The site on this DUF3892 domain-containing protein from Methanothrix posed a mixed chemical problem: a glycine-rich loop offered mostly backbone, the strands beside it mixed hydrophobic and charged side chains, and the end of the chain lay nearby. The binder was an antibody Fv, with its heavy chain (HC) and light chain (LC) each numbered sequentially. Residues without a chain label belong to the target. All structures and effects on binding here were a model's predictions, presumably reasonable but never measured.

Target sequence: MTTDLVIIAVNYNKIKKHIENVKGSGGLIFSRQEVVNLLKSGKKITTVQGAEVSIVNVHGIEYIRTDKNSIEEDNLGELPTF

Starting design: VH: EVQLVESGGGLVKPGGSLRLSCAASGFTFSDYDMHWVRQAPGKGLEWVSSILSGDGFKYYADSVKGRFTISRDNSGNSLFLQMNSLRVEDTAVYYCARETIISGGSVRYAVIDNWGQGTLVTVSS VL: QSVLTQTPSASGTPGQRVTISCSGSRSNSRLYSVYWFQQFPGAAPQLLIYRDDERLSGVPARFSGSKSDTSASLAISGLRSEDEAHYYCAAWDRGDVGMVFGGGTKVTVL

Modelled complex:
């Protein structure tokens, strides 16, 4: 199994509590939108716990999630925050 | 100017305890992930522990896990390392280090950009 | 944990070019994001190079980094007596936030 990006930590927007950035293994930092763009380009993304990250569309708004639930928020599980 | 100043080092017997402190100034301490890195006399650098700025999540090298505890006091601009059950191989200069994010064109990277001057811990019978 | 192996020493006369190597010991085919630190005797390390070949602001252009999939190098051109120091390569551990350091290279100016 080949993974293009492993997310080890997340950074939330302080006011709205949505994901602003992620930290990938190897020290790379991606914005939420960059993660979405990587997923749309066909890249495989997991968390450090091994959960696969996907885009879930709810009422025309795209969210990134590991559980595929149609809930109106980003959710990559319980990751450390930076 | 970013400054990190370690203190609390000294001589201790095996099995003893010490608490190291790192006083931070010149930056918003609560926004930065922080690290402890040590260097045994005449030897190379060894990462010891990290604490994240968001939720305070903590990481430890296998060699210290269960014996050392990292913590931070954001209102007091301070980083700590509680060292219990000390061993001779823990003898080292202990450095406090700051992690920041640097942009390299369109890509961003985590880097350790500032170090304190270190505090010496000697574990000897 | 990954292990980074460095040449233990290197030397040159003033004006020469000295190259320090750093390689991973695991069967990982790639070294991602290699960092280089300079440490003078009695002092804390200082970052020179991040992301394989990017110089930190204020680092002289005679310091240059390069990387292949399995190894990294730091070159010091126009060697000066003030370049005598230990140099460490480093990389973030793939599984957590810990940094892995090489064993260090002592550069001696003859």
């Amino acid at each position: 199994m080949t993974t293009d990006l492993v997310i080890i930590a997340v950074n939330y927007n302080k006011i709205k509590k949505h994901i602003e950035n992620v930290k990938g293994s190897g020290g790379l930092i991606f914005s939420r939108q960059e993660v979405v763009n990587l997923l749309k380009s066909g890249k495989k993304i997991t968390t450090v716990q091994g959960a696969e990250v996907s885009i879930v569309n709810v009422h025309g708004i795209e969210y990134i999630r590991t559980d595929k639930n149609s809930i109106e928020e980003d959710n990559l599980g319980e990751l450390p925050t930076f | 100017e970013v400054q990190l100043v370690e203190s609390g080092g000294g001589l201790v017997k095996p099995g003893g305890s010490l608490r190291l402190s790192c006083a931070a100034s010149g930056f918003t301490f609560s926004d930065y992930d922080m690290h402890w890195v040590r260097q045994a006399p005449g030897k190379g650098l060894e990462w010891v522990s990290s604490i994240l700025s968001g939720d305070g999540f903590k990481y430890y090298a296998d060699s210290v896990k269960g014996r050392f505890t990292i913590s931070r006091d954001n209102s007091g601009n301070s980083l700590f390392l509680q060292m219990n059950s000390l061993r001779v191989e823990d003898t080292a200069v202990y450095y406090c280090a700051r992690e920041t994010i640097i942009s390299g064109g369109s890509v961003r990277y985590a880097v350790i950009d500032n170090w304190g001057q270190g505090t010496l811990v000697t574990v000897s019978s | 944990q990954s292990v980074l192996t460095q040449t233990p020493s290197a030397s040159g006369t003033p004006g020469q070019r000295v190259t320090i190597s750093c390689s991973g010991s695991r069967s990982n085919s790639r070294l991602y994001s290699v960092y280089w630190f300079q440490q003078f005797p009695g002092a804390a390390p200082q970052l020179l190079i991040y992301r394989d070949d990017e110089r930190l602001s204020g680092v002289p252009a005679r310091f240059s980094g390069s990387k292949s999939d399995t190894s990294a190098s730091l070159a010091i051109s126009g060697l000066r007596s003030e370049d005598e120091a230990h140099y460490y390569c480093a990389a973030w551990d793939r599984g957590d936030v810990g940094m892995v350091f090489g064993g260090g290279t002592k550069v001696t100016v003859l």

In the starting model, HC D33 and HC E99 formed salt bridges with K23, CDR-H2 lay against P80 and T81, and CDR-H3 ran along G27 to I29. Each mutant was made from, and compared with, the best design so far, called the template.

## Mutant 1

HC T100S with LC R94F was predicted to impair binding severely. HC T100 had made no steady target contact, and LC R94 had only grazed S25. The mutant could not be placed reliably on the target, a result those sparse contacts did not explain.

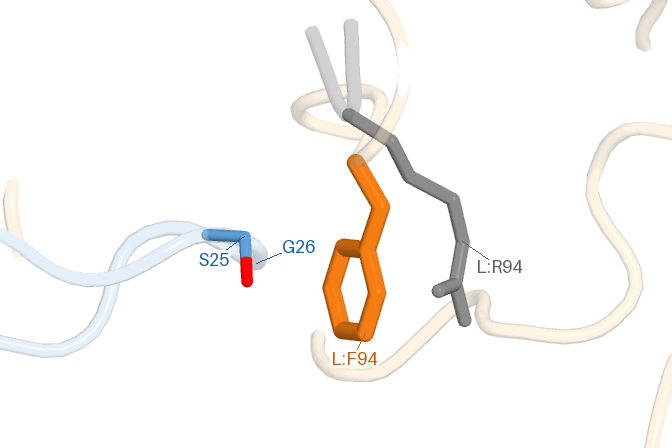
LC R94F beside S25 and G26, with the old side chain gray, the new one orange and target residues blue. In every panel, a dashed line is a polar contact in that particular model; only those that persist from model to model count as bonds in the text.

## Mutant 2

Pairing LC W92T with LC R94Y also greatly impaired predicted binding, leaving no dependable pose. LC W92 had rested on G26 and G27. Glycines expose flat backbone that an indole can cover and a threonine hardly can, although the accompanying substitution near S25 may also have mattered.

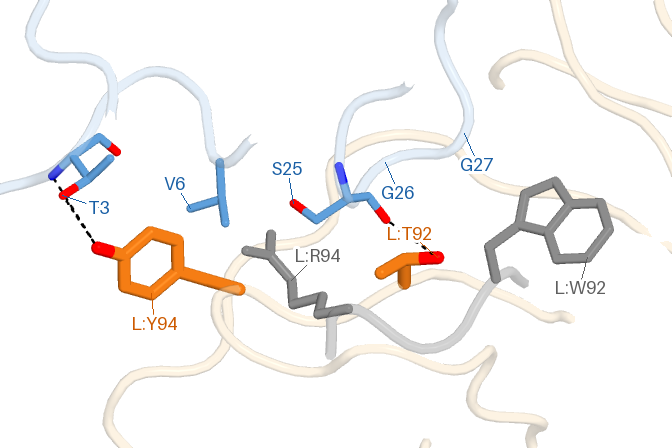
LC W92T and LC R94Y with T3, V6 and S25 to G27.

## Mutant 3

HC G54V, LC R94Q and LC D96F together were predicted to impair binding sharply. HC G54 had made a backbone-to-backbone hydrogen bond with T81, while the LC residues had just brushed S25 and I8, respectively. No convincing complex emerged, possibly because a branched side chain disturbed the glycine's close approach.

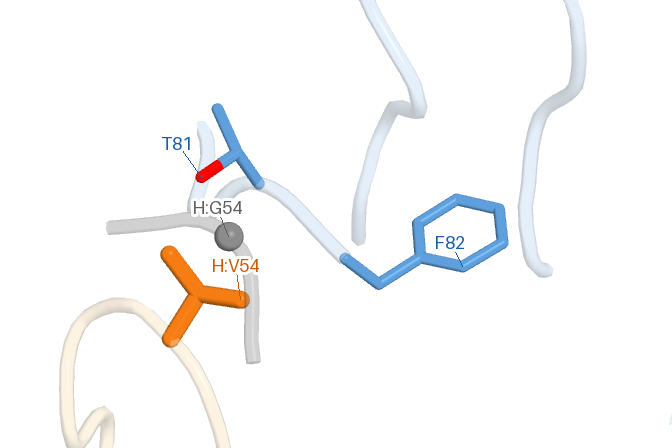
HC G54V near T81 and F82.

## Mutant 4

HC R108W plus HC A110F was predicted to impair binding. HC R108 had hydrogen-bonded to N21, packed against I29 and formed a salt bridge with E34. Tryptophan kept only the backbone bond to I29. HC F110 retained alanine's backbone bond to G27 and added packing on K23 and G27 to I29.

Elsewhere, HC V107 gained contact with E34 and LC L31 with D4 and L38, while HC L52 lost T81. The extra packing apparently did not repay the lost polar interactions.

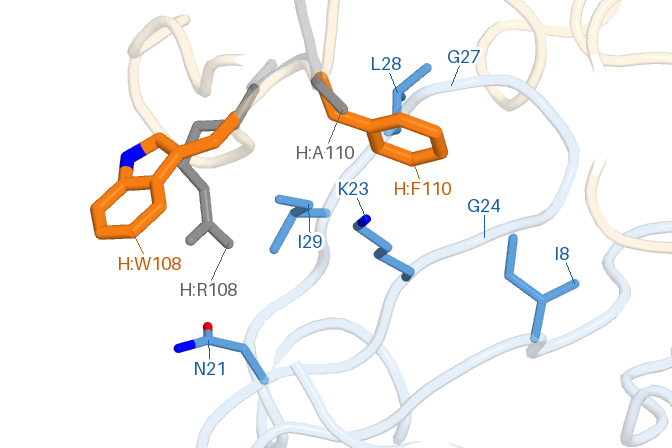
HC R108W and HC A110F among residues including N21, K23, G27 and I29.

## Mutant 5

Combining HC G54H, HC Y109M and LC D96M badly impaired modelled binding. The original residues had bonded to the T81 backbone, packed on L28 and skimmed I8, respectively. With no reliable pose the cause remained open, though the glycine had again been given a side chain.

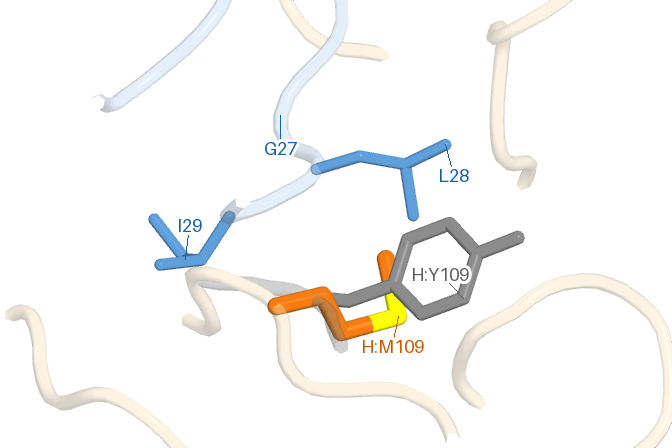
HC Y109M beside G27, L28 and I29.

## Mutant 6

HC Y109Q with LC S33N was predicted to improve binding. HC Y109 had packed on L28, whereas glutamine hydrogen-bonded to the backbone of G26 and G27. LC S33 had scarcely reached G26, but asparagine packed against it and bonded to its backbone. Side-chain amides plausibly suited the loop's exposed peptide groups, though neither substitution was tested alone. This mutant became the template.

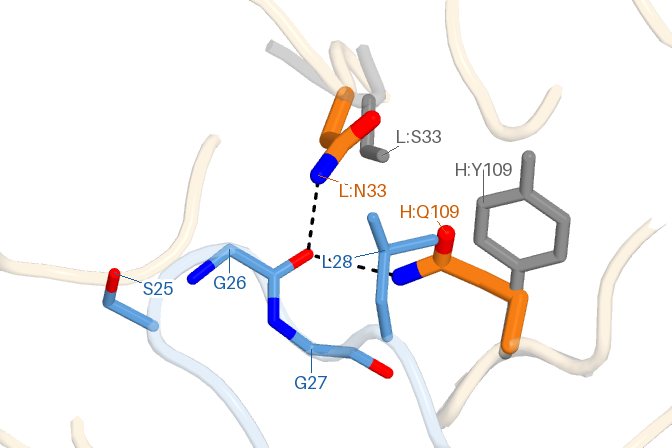
HC Y109Q and LC S33N along S25 to L28.

## Mutant 7

A steep loss of binding was predicted for HC G54F with HC F57L. Both positions had faced the target's tail, the glycine bonding to T81 and the phenylalanine covering P80. The pose became uncertain, perhaps through crowding at HC 54 or the loss of a ring against the proline.

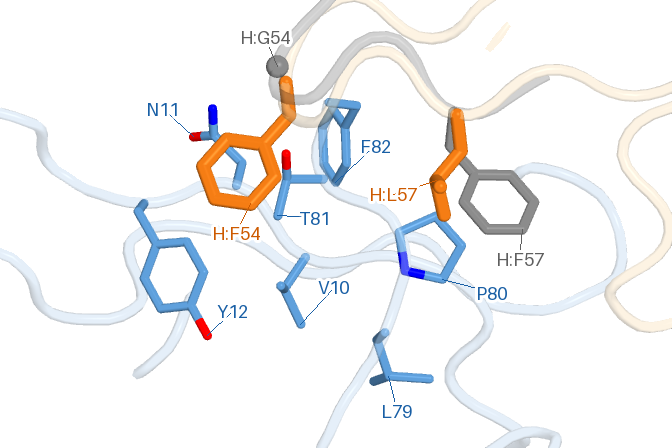
HC G54F and HC F57L, overlaid on the template's pose, near V10 to Y12 and L79 to F82.

## Mutant 8

HC L52Q, HC S53M and LC Y32Q were predicted to impair binding heavily, and gave no trustworthy complex. HC L52 had packed on P80 and T81, a contact that polar glutamine might serve poorly. HC S53 had only grazed T81 and F82, as had LC Y32 at S25 and G26.

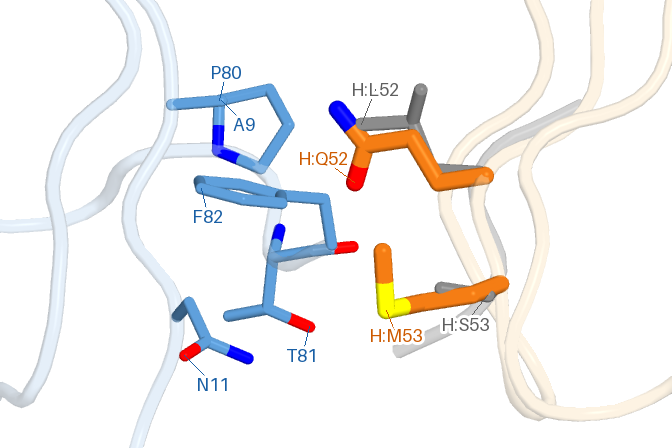
HC L52Q and HC S53M, overlaid on the template's pose, with A9, N11 and P80 to F82.

## Mutant 9

HC Y59D with LC Y32F left predicted binding essentially unchanged. Aspartate gave up the faint contact of HC Y59 with I8 and P80, while LC F32 packed on S25 and G26, which tyrosine had merely brushed. The effects may have been small or may have cancelled. The template was kept.

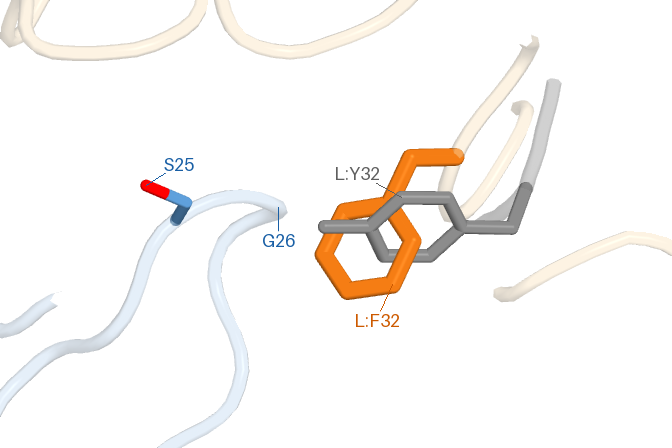
LC Y32F beside S25 and G26.

## Mutant 10

Predicted binding was greatly impaired by HC L52S, HC D55S and HC R108W. HC L52 and HC D55 had both packed on P80 and T81, with the aspartate also hydrogen-bonding to T81. Shortening both while removing arginine's charge opposite E34 probably weakened separate anchors at once, and no secure pose remained.

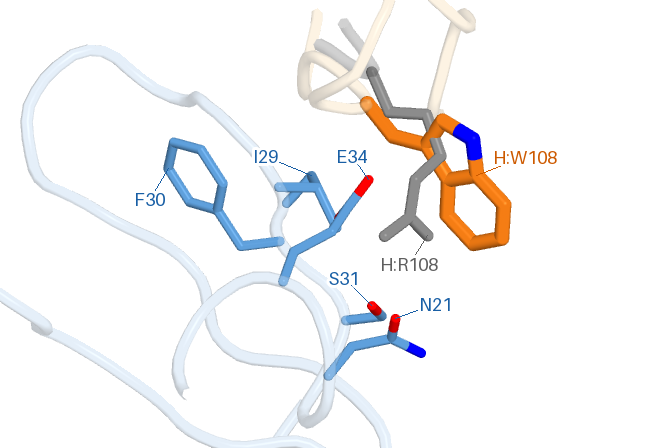
HC R108W, overlaid on the template's pose, with N21, I29 to S31 and E34.

## Mutant 11

HC D33M, HC D55H and HC A110Y were likewise predicted to impair binding drastically. Methionine could not replace the salt bridge from HC D33 to K23. The other substitutions altered the residue bonded to T81 and enlarged the alanine nestled against G27. The model found no clear pose, and any of these could have contributed.

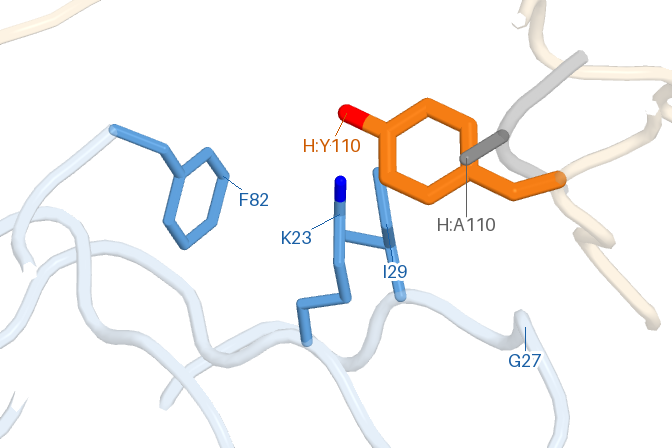
HC A110Y with K23, G27, I29 and F82.

## Mutant 12

For HC L52W with HC S53N, the model predicted severely impaired binding and no reliable placement. Leucine had fitted against P80 and T81, with the serine making only glancing contact with the tail. Since tryptophan is also hydrophobic, shape may have mattered as well as polarity at HC 52.

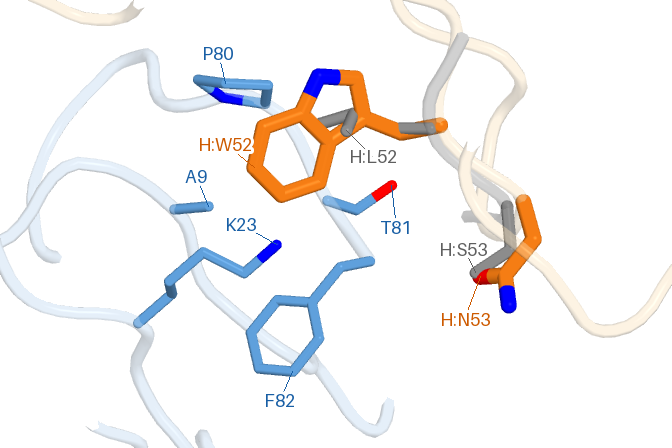
HC L52W and HC S53N near A9, K23 and P80 to F82.

## Mutant 13

HC L52R, LC Y32M and LC D96T together were predicted to impair binding profoundly. The LC positions had only lightly touched the glycine loop and I8, so suspicion fell on putting a long, charged side chain where leucine had met P80 and T81. Without a credible pose, this remained an inference.

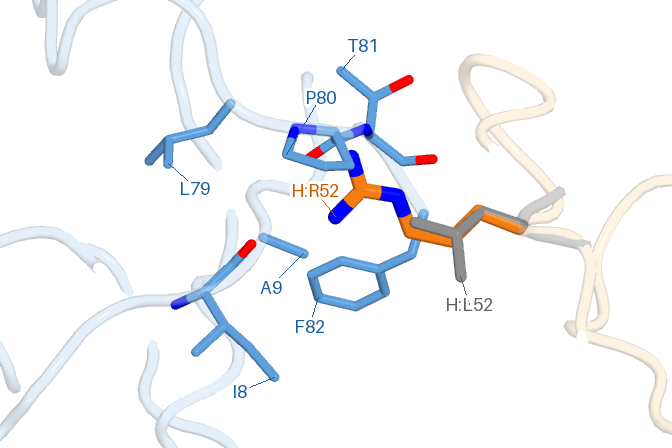
HC L52R, overlaid on the template's pose, with I8, A9 and L79 to F82.

## Mutant 14

HC D55Q with HC R108I caused a large drop in predicted binding, again without a settled pose. Glutamine's extra length may have upset the hydrogen bonding of HC D55 to T81. Isoleucine might still pack on I29, but could not reproduce arginine's polar interactions with N21 and E34.

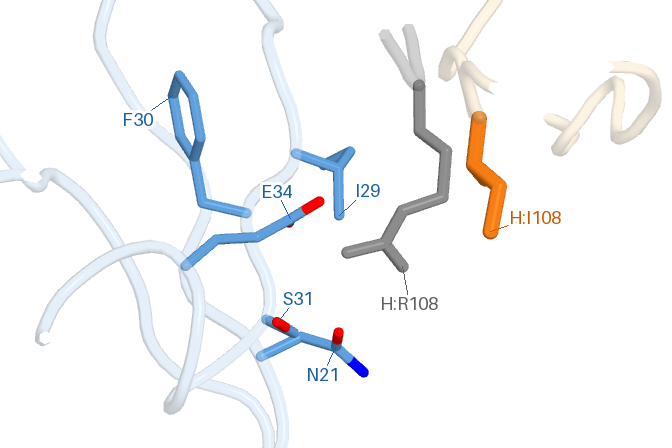
HC R108I, overlaid on the template's pose, with N21, I29 to S31 and E34.

## Mutant 15

HC F57H, LC D96S and LC V97T were predicted to improve binding. Histidine packed on P80 as phenylalanine had, and LC S96 grazed I8 like the aspartate before it. LC T97 lost valine's slight contact with I8 and K23. These contacts did not explain the gain, and no single substitution could be credited. All three were carried forward.

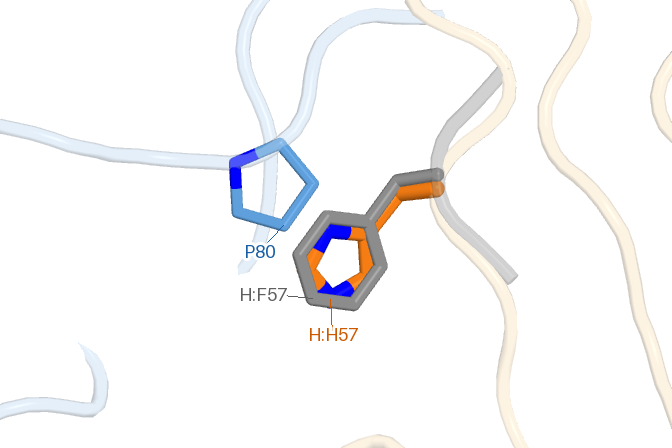
HC F57H against P80.

## What the predictions favored

The best design was mutant 15, which carried HC F57H, HC Y109Q, LC S33N, LC D96S and LC V97T. It was predicted to bind better than the starting design, with moderate confidence in its interface.

Final design: VH: EVQLVESGGGLVKPGGSLRLSCAASGFTFSDYDMHWVRQAPGKGLEWVSSILSGDGHKYYADSVKGRFTISRDNSGNSLFLQMNSLRVEDTAVYYCARETIISGGSVRQAVIDNWGQGTLVTVSS VL: QSVLTQTPSASGTPGQRVTISCSGSRSNSRLYNVYWFQQFPGAAPQLLIYRDDERLSGVPARFSGSKSDTSASLAISGLRSEDEAHYYCAAWDRGSTGMVFGGGTKVTVL

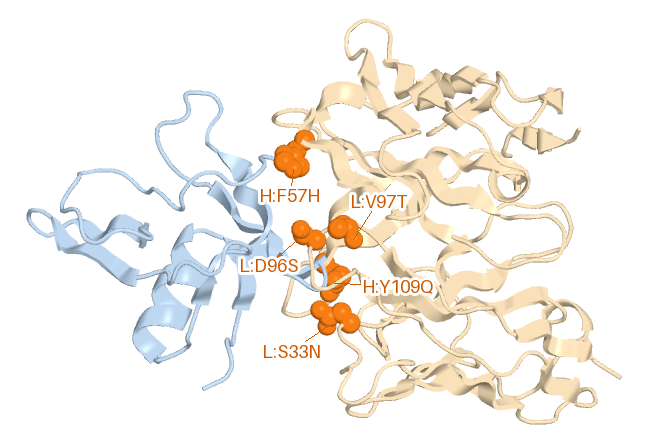
The final complex, with the target pale blue, the binder pale orange and side chains that differ from the start as orange spheres.

Every mutant combined substitutions, so preferences at individual positions remained inferences. At G26 and G27, the predictions favored amides at HC 109 and LC 33 that could bond to the backbone, alongside the broad ring of LC W92. On the adjoining strands, they favored acidic HC D33 and HC E99 facing K23, and HC R108 reaching N21 and E34. HC R108 and the small HC A110 also paired with the backbone of I29 and G27, while HC I101 and HC V107 covered I29 and L28.

At P80 and T81, the favored arrangement was leucine at HC 52, glycine at HC 54, aspartate at HC 55 and a ring at HC 57. Every mutant altering HC 52, 54, 55 or 108 fared worse, as did those replacing LC R94, despite its slight contact. The predictions argued against disturbing the close fit at the tail, enlarging HC A110, or trading charged contacts for hydrophobic bulk.